Engineer: Our target is a NIPSNAP domain-containing protein from Cyclobacteriaceae, with this sequence: MLWAFTANAQKDQYMVLEFVKVESDQLFDYIEFKDLMEKVYRQALNDHQITGWDFWALQSGASHSDFQYIMITYYDDPVKMMDGLDETKMIEYTKIAYPHLNDAQVVKLFENSLSMRELPMRLYMKQIVSTEDDFHMRPGVLASFDLMKAKEGNFAAYEKAEEEVFKPIHQKRIEQGLMGHWSLLRTALPLGTEAKSTHLTLNMYKDYMQFFNAQAYEDLDQTEADRKAVNEGLNSREQKWVYLATLENVVR

The starting design is a 68-residue minibinder: LGLFEAFFYNMGGDPDLKRKFKEALDQANAEAKEKGLDDEEFKDVVAEKLIQIAIETGNEELLAAAMA

Co-folded model of the target and the binder:
């Protein structure tokens, strides 16, 4: 027992976030389609091509933003992440999931899905650090997706602040029942001075009550040194945008 | 921009708005306990109270989000 190393750090280390825009006249059809696709992604999981899949609905709704959903595909390998699931694989999985569909019906299903939506943003990301927790992903989970832009020359300082200052705060919040999970993601692609973000933090809650109580909580135990460290961390980056979403579909 | 996102974006630099949110949340928690509200009903109670704060403060961004 003393010589056993438990390596938990490798799970779900890479992910592709796809921000999905659906025109309002396509919304009912797309909702039905994404429920059908859950079984297809289950086949991709069973074939070890992905390690998970999430479908998130934005709380601002279809008519209030440029997109309405965030889809996340999880990978344990950066080459698999960059390759993705090509059409041949997706057709294969659809035939397995829906064996009563013929080849023309399967092809039409994918052609219709591509015509129903746009992807205004796609992020290829690596998980840098997360809280230690046993959080269960299930429909009704709430998350904030906080898009961050580390200031030029400050990537290392920002990531250090997230791991050494903010992660312990989140870990304490989890222990207090105020939060379910936190993670820091680094954007692998796209990159550049014109990129909208460089990092993303995921903040997950089991329900709305947990989420709102967390927003109202004030930690009165902070020292002046703690406040200084927080302020320095906050100054290393800009919070570009925050999306609040609920989990609708999950494959694990 | 949704109502909840607009509030939380603005609370970071506005201690008065955060205090009003905390008071509204205390009232919503009390109502949920008294009436046995489920999570969706609780969310709706919070949303109603945030709309009242937007009206009371006259904050144009919060009012625009509330009207959506």
């Amino acid at each position: 027992m003393l010589w056993a190393f438990t390596a938990n750090a490798q799970k779900d280390q890479y992910m592709v976030l796809e921000f999905v825009k659906v025109e309002s006249d396509q919304l009912f059809d797309y909702i039905e389609f994404k429920d059908l696709m859950e079984k297809v992604y289950r086949q991709a999981l069973n074939d070890h091509q992905i390690t998970g899949w999430d479908f998130w609905a934005l709380q601002s709704g279809a008519s209030h933003s440029d997109f309405q959903y965030i889809m996340i595909t999880y990978y344990d390998d950066p080459v698999k992440m960059m390759d993705g699931l090509d059409e041949t694989k997706m057709i294969e999985y659809t035939k397995i999931a829906y064996p009563h569909l013929n080849d023309a019906q399967v092809v039409k299903l994918f052609e219709n899905s591509l015509s129903m939506r746009e992807l205004p943003m796609r992020l290829y990301m690596k998980q840098i650090v997360s809280t230690e927790d046993d959080f269960h992903m299930r429909p009704g989970v709430l998350a904030s997706f906080d898009l961050m832009k580390a200031k030029e020359g400050n990537f290392a300082a920002y990531e250090k602040a997230e791991e050494e200052v903010f992660k312990p705060i989140h870990q304490k919040r989890i222990e207090q029942g105020l939060m379910g999970h936190w993670s820091l993601l680094r954007t692998a692609l796209p990159l550049g001075t014109e990129a909208k973000s460089t990092h993303l933090t995921l903040n997950m809650y089991k329900d709305y009550m947990q989420f709102f109580n967390a927003q109202a909580y004030e930690d009165l135990d902070q020292t002046e040194a703690d406040r200084k460290a927080v302020n320095e961390g906050l100054n290393s980056r800009e919070q570009k945008w925050v999306y609040l979403a609920t989990l609708e579909n999950v494959v694990r | 921009l949704g109502l909840f996102e607009a509030f939380f974006y603005n609370m970071g630099g506005d201690p008065d708005l955060k205090r009003k949110f905390k008071e509204a949340l205390d009232q919503a928690n009390a109502e949920a306990k008294e009436k046995g509200l489920d999570d969706e009903e609780f969310k709706d109670v919070v949303a109603e109270k945030l709309i009242q704060i937007a009206i009371e403060t006259g904050n144009e961004e919060l009012l625009a989000a509330a009207m959506a």

Where does it sit?

Analyst: Against the target's helical stretch from Tyr208 to Ala216, a strand carrying Val242 and Leu244, and a loop around Ser60 and His64. Every structure and binding effect here is computed rather than measured.

Engineer: In the first round, what's glycine 12 to glutamate likely to do to binding?

Analyst: Likely nothing. This binder loop position has no stable contact with the target as either residue, so the start remains the running best.

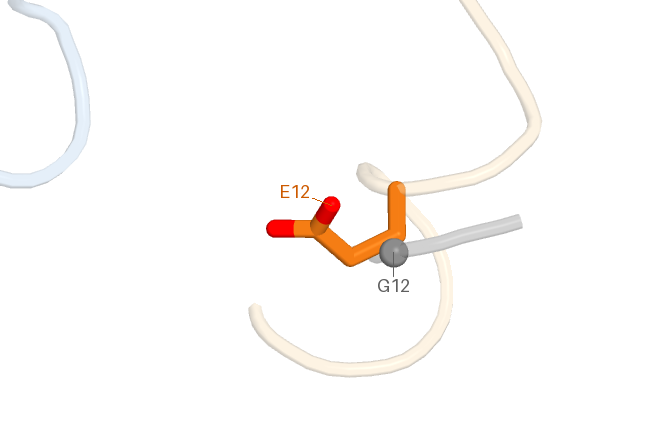
Glycine 12 to glutamate, with old in gray and new in orange; target residues, otherwise blue, are too distant to appear. Each close-up shows one of several predicted models, with close polar atoms joined by dashes; the text goes by what most predictions agree on, which may be fewer bonds.

Engineer: Does alanine 68 to tyrosine strengthen the binder's hold?

Analyst: No, predicted binding stays roughly where it was. Alanine at the binder's tail rests against target His64, while tyrosine finds no lasting partner. That contact seems to matter little, and alanine stays.

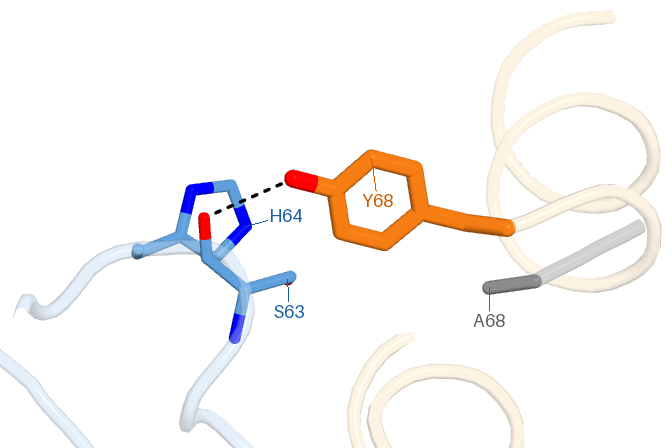
Alanine 68 to tyrosine, with target Ser63 and His64.

Engineer: If we swap in leucine 25 to valine, does the binder hold on any differently?

Analyst: Yes, it's predicted to hold on far better. Leucine, in the second helix, lies against target Phe212 and Asn213. Valine keeps both and adds Ala216, while binder Tyr9 gains a hydrogen bond to the backbone of target Val242. The shorter side chain may let the binder settle closer. This becomes the running best.

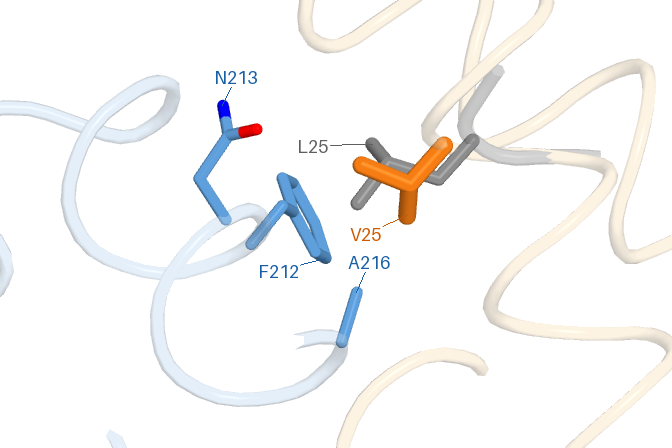
Leucine 25 to valine, with target Phe212, Asn213 and Ala216.

Engineer: Is the phenylalanine 42 to methionine variant predicted to be the better binder?

Analyst: No, predicted worse. The ring, in the third helix, spans target Tyr208, Met209 and Phe212, whereas methionine reaches only Met209. Binder Phe21 also loses target Phe212, and binder Val25 loses target Asn213, though binder Phe4 picks up target Leu244. A flexible chain probably covers this aromatic patch less well, so phenylalanine stays.

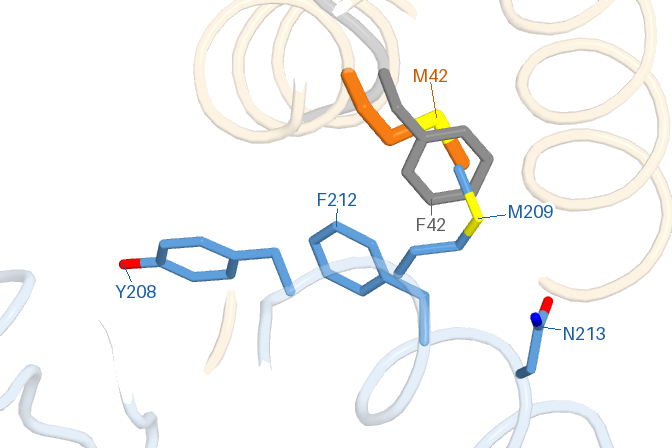
Phenylalanine 42 to methionine, with target Tyr208, Met209, Phe212 and Asn213.

Engineer: Before I put glycine 12 to glutamine on the order sheet, does it hurt binding?

Analyst: No, it's predicted to be essentially neutral. Like glutamate, glutamine makes no persistent target contact from this loop. We keep glycine.

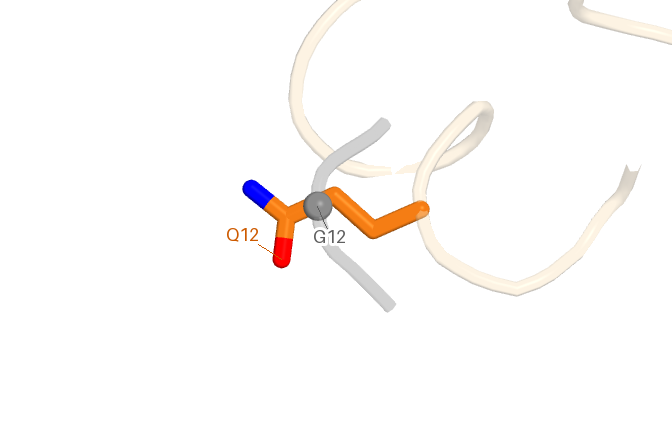
Glycine 12 to glutamine, with no target residue near enough to draw.

Engineer: What's lysine 22 to leucine likely to do to binding?

Analyst: Likely diminish it sharply. Lysine, in the second helix, leans on target Ala216. The leucine variant can't be placed reliably on the target, so its contacts offer no explanation. Perhaps this spot suits a flexible chain with a charged tip that can stay in water. Lysine stays.

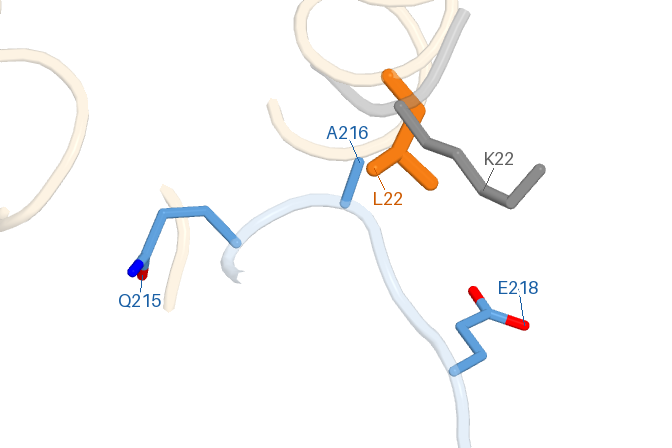
Lysine 22 to leucine, with target Gln215, Ala216 and Glu218.

Engineer: Does valine 46 to methionine strengthen the hold?

Analyst: Yes, it strengthens predicted binding. Both residues meet target Phe212 from the third helix, but the longer, pliable methionine may fit the ring more snugly. Binder Glu5 also gains a hydrogen bond to target Ser60. The running best now carries Val25 and Met46.

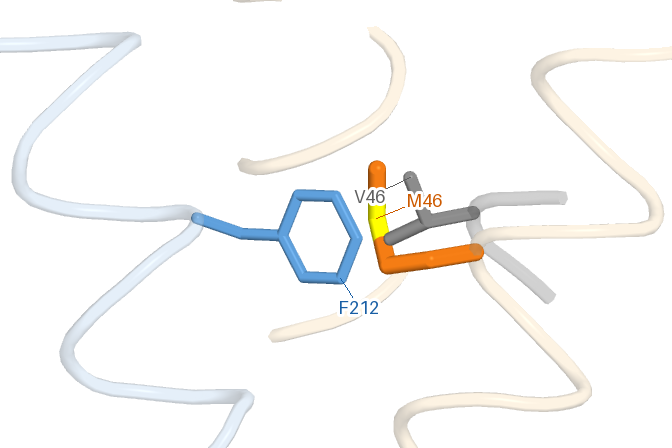
Valine 46 to methionine, with target Phe212.

Engineer: If we swap in phenylalanine 42 to methionine on this background, does the hold change?

Analyst: Yes, it's expected to lose much of its hold. Methionine again keeps target Met209 and gives up Tyr208 and Phe212. Target Tyr217 also loses its contact with binder Lys22 and its hydrogen bond with binder Asp26. The repeated loss suggests the ring itself matters, and we retain it.

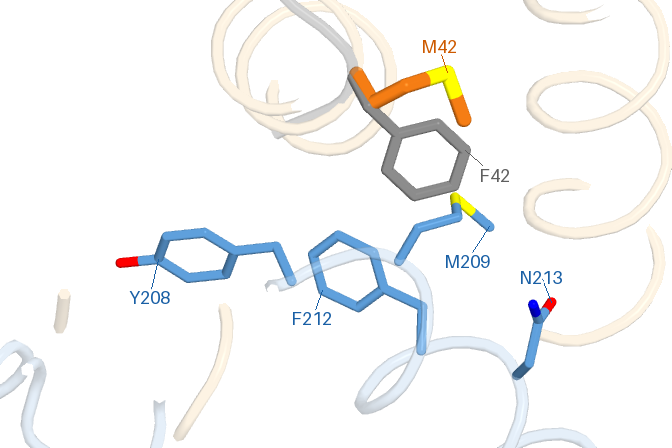
Phenylalanine 42 to methionine, beside target Tyr208, Met209, Phe212 and Asn213.

Engineer: Is the valine 25 to tyrosine variant predicted to be the better binder?

Analyst: No, predicted far worse. Tyrosine touches the same target residues as valine and even hydrogen-bonds to Asn213. But binder Asn29 loses its own bond to that residue, and the contacts with target Tyr217 disappear. With valine ahead of both leucine and tyrosine, I infer that space here is tight. Valine stays.

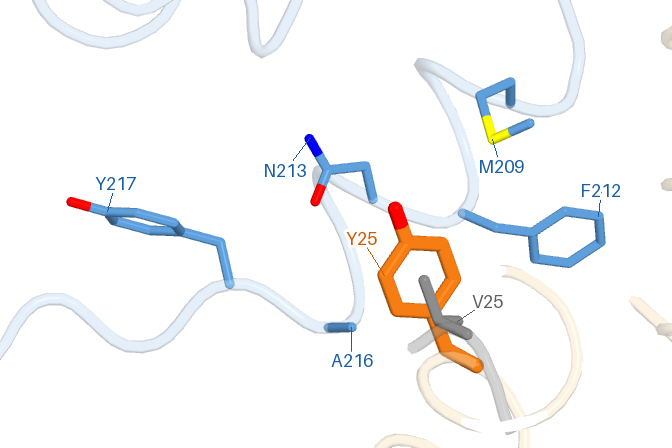
Valine 25 to tyrosine, with target Met209, Phe212, Asn213, Ala216 and Tyr217.

Engineer: Before I order leucine 1 to serine, does it hurt binding?

Analyst: No, the prediction is essentially neutral. Leucine, at the binder's tip, hydrogen-bonds through its backbone to target Ser63 and His64, while serine only grazes target Ser60 and Gly61. The contacts with target Tyr217 vanish here too, so they probably don't explain the earlier drops by themselves. The running best is unchanged.

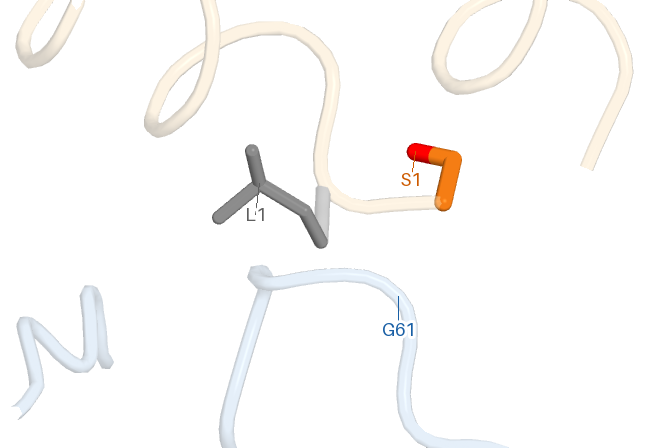
Leucine 1 to serine near target Gly61, with the old binder overlaid on the new pose.

Engineer: And what's leucine 1 to glycine likely to do?

Analyst: Likely nothing. Glycine just brushes target Ser60, and the same backbone bonds and contacts with target Tyr217 are lost. The tip appears to contribute little, and leucine stays.

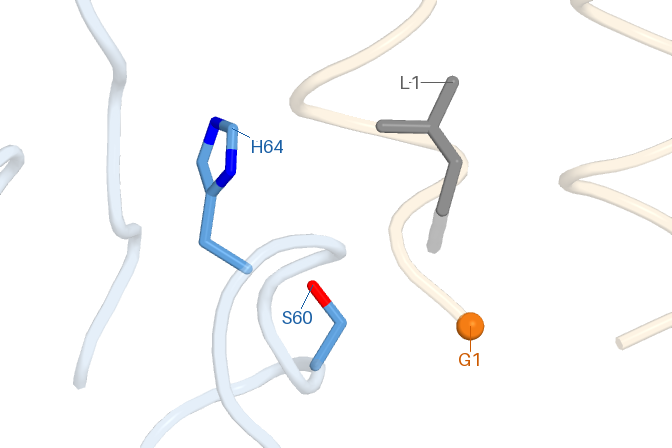
Leucine 1 to glycine, with target Ser60 and His64.

Engineer: Does phenylalanine 8 to methionine strengthen binding in this round?

Analyst: Yes, modelled binding gets stronger. In the first helix, phenylalanine lies against polar target Gln215, while methionine meets target Phe211, plausibly a better partner for a nonpolar side chain. Binder Ala68 regains target His64, though the contacts with target Tyr217 go. Met8 joins Val25 and Met46 in the running best.

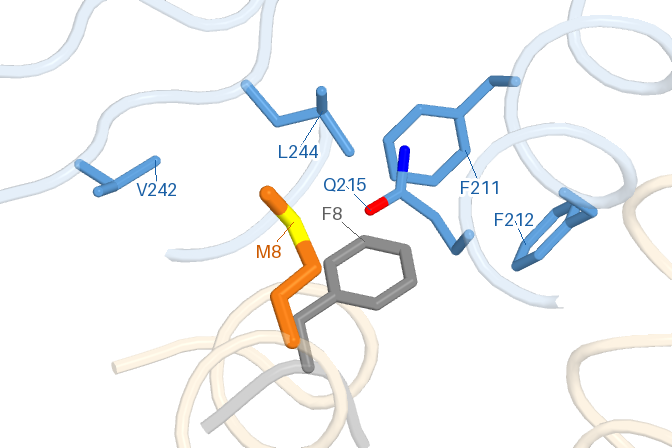
Phenylalanine 8 to methionine, with target Phe211, Phe212, Gln215, Val242 and Leu244.

Engineer: If we swap in lysine 43 to isoleucine, does the binder hold on any differently?

Analyst: Yes, its predicted hold is far weaker. Either residue touches target Tyr208 from the third helix. With isoleucine, however, binder Asp39 loses its contact with target Asp207 and its hydrogen bond to the Tyr208 backbone, and binder Phe4 leaves target Leu244. Lysine's positive charge may ease repulsion between those aspartates, or branched isoleucine may crowd the site. We keep lysine.

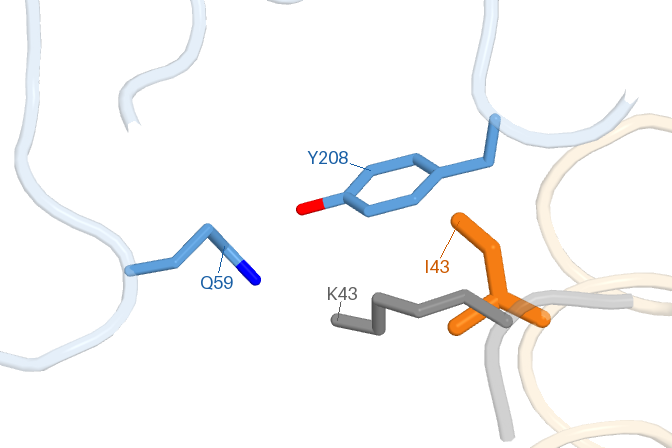
Lysine 43 to isoleucine, with target Gln59 and Tyr208.

Engineer: Is the glutamate 5 to leucine variant predicted to be the better binder?

Analyst: No, predicted far worse. Glutamate, in the first helix, rests on target Leu244 and hydrogen-bonds to its backbone. Leucine preserves the touch, but its side chain can't make that bond, which may leave a backbone group unsatisfied. An added contact between binder Met8 and target Gln215 doesn't compensate, so glutamate stays.

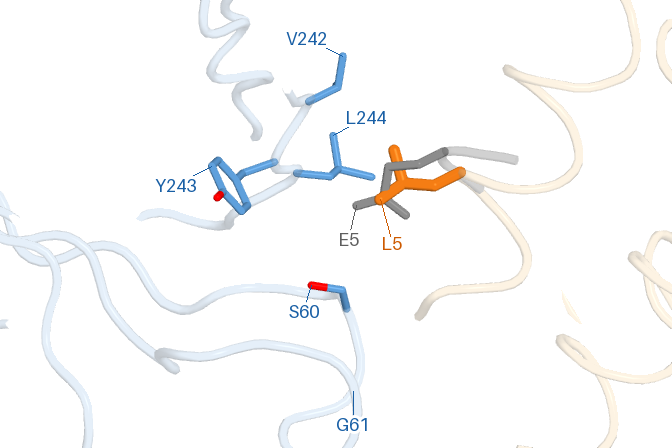
Glutamate 5 to leucine, with target Ser60, Gly61, Val242, Tyr243 and Leu244.

Engineer: Before tyrosine 9 to arginine goes on the order sheet, does it hurt binding?

Analyst: No, it's expected to be about neutral. Tyrosine, in the first helix, sits against target Val242, while arginine only skims target Trp241. Binder Ala68 also slips off target His64. Neither lost contact seems essential, and the mutation isn't carried forward.

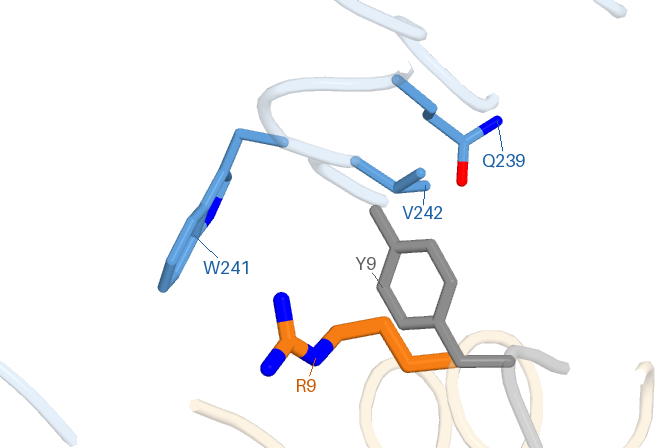
Tyrosine 9 to arginine, with target Gln239, Trp241 and Val242.

Engineer: What's glutamate 5 to tryptophan likely to do to binding?

Analyst: Likely diminish it greatly. Tryptophan spreads over target Val242, Tyr243 and Leu244 but lacks the backbone hydrogen bond. Binder Phe4 loses target Tyr208 and Leu244, and binder Met8 shifts from target Phe211 to Gln215. Both replacements for glutamate drop that bond, suggesting it outweighs extra nonpolar surface. Glutamate stays.

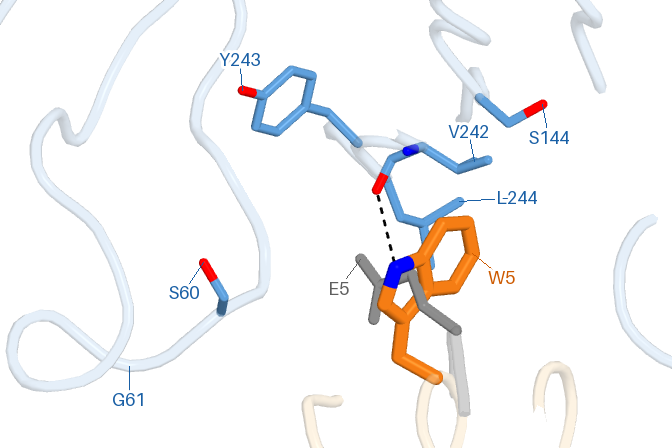
Glutamate 5 to tryptophan, with target residues including Ser60, Val242, Tyr243 and Leu244.

Engineer: Which design comes out best overall?

Analyst: The one combining leucine 25 to valine, valine 46 to methionine and phenylalanine 8 to methionine. It's predicted to bind far better than the start, with a confidently modelled interface: LGLFEAFMYNMGGDPDLKRKFKEAVDQANAEAKEKGLDDEEFKDVMAEKLIQIAIETGNEELLAAAMA

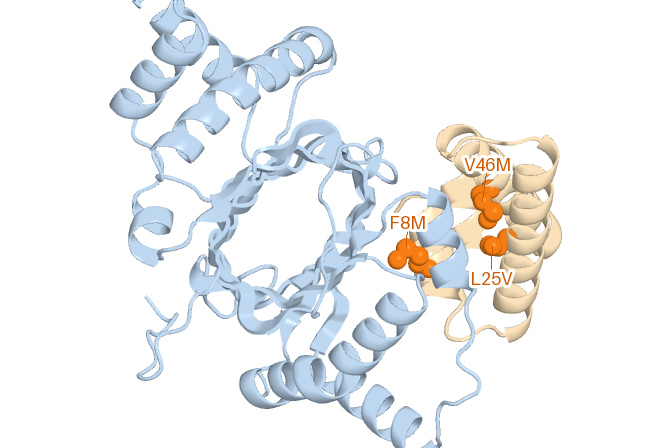
The final complex, with the target pale blue, the binder pale orange and the side chains changed from the start as orange spheres.

Engineer: So what does this target want from a binder?

Analyst: The predictions favor nonpolar cover around target Phe212, supplied by binder Phe4, Phe21, Val25, Phe42 and Met46. Among the residues compared, they prefer compact valine at 25, an aromatic ring at 42, and methionine at both 46 and 8, the latter reaching target Phe211.

Around that core, they favor binder Glu5 bonding to the target's Leu244 backbone, and lysines at binder positions 22 and 43. Binder Asn29 bonds to target Asn213, and binder Asp39 to the backbone of target Tyr208 and Met209, though no mutation probes either directly. Binder positions 1, 9, 12 and 68 tolerate the changes tried. The predictions argue against bulk at 25, losing the ring at 42, and hydrophobic replacements at 5, 22 or 43.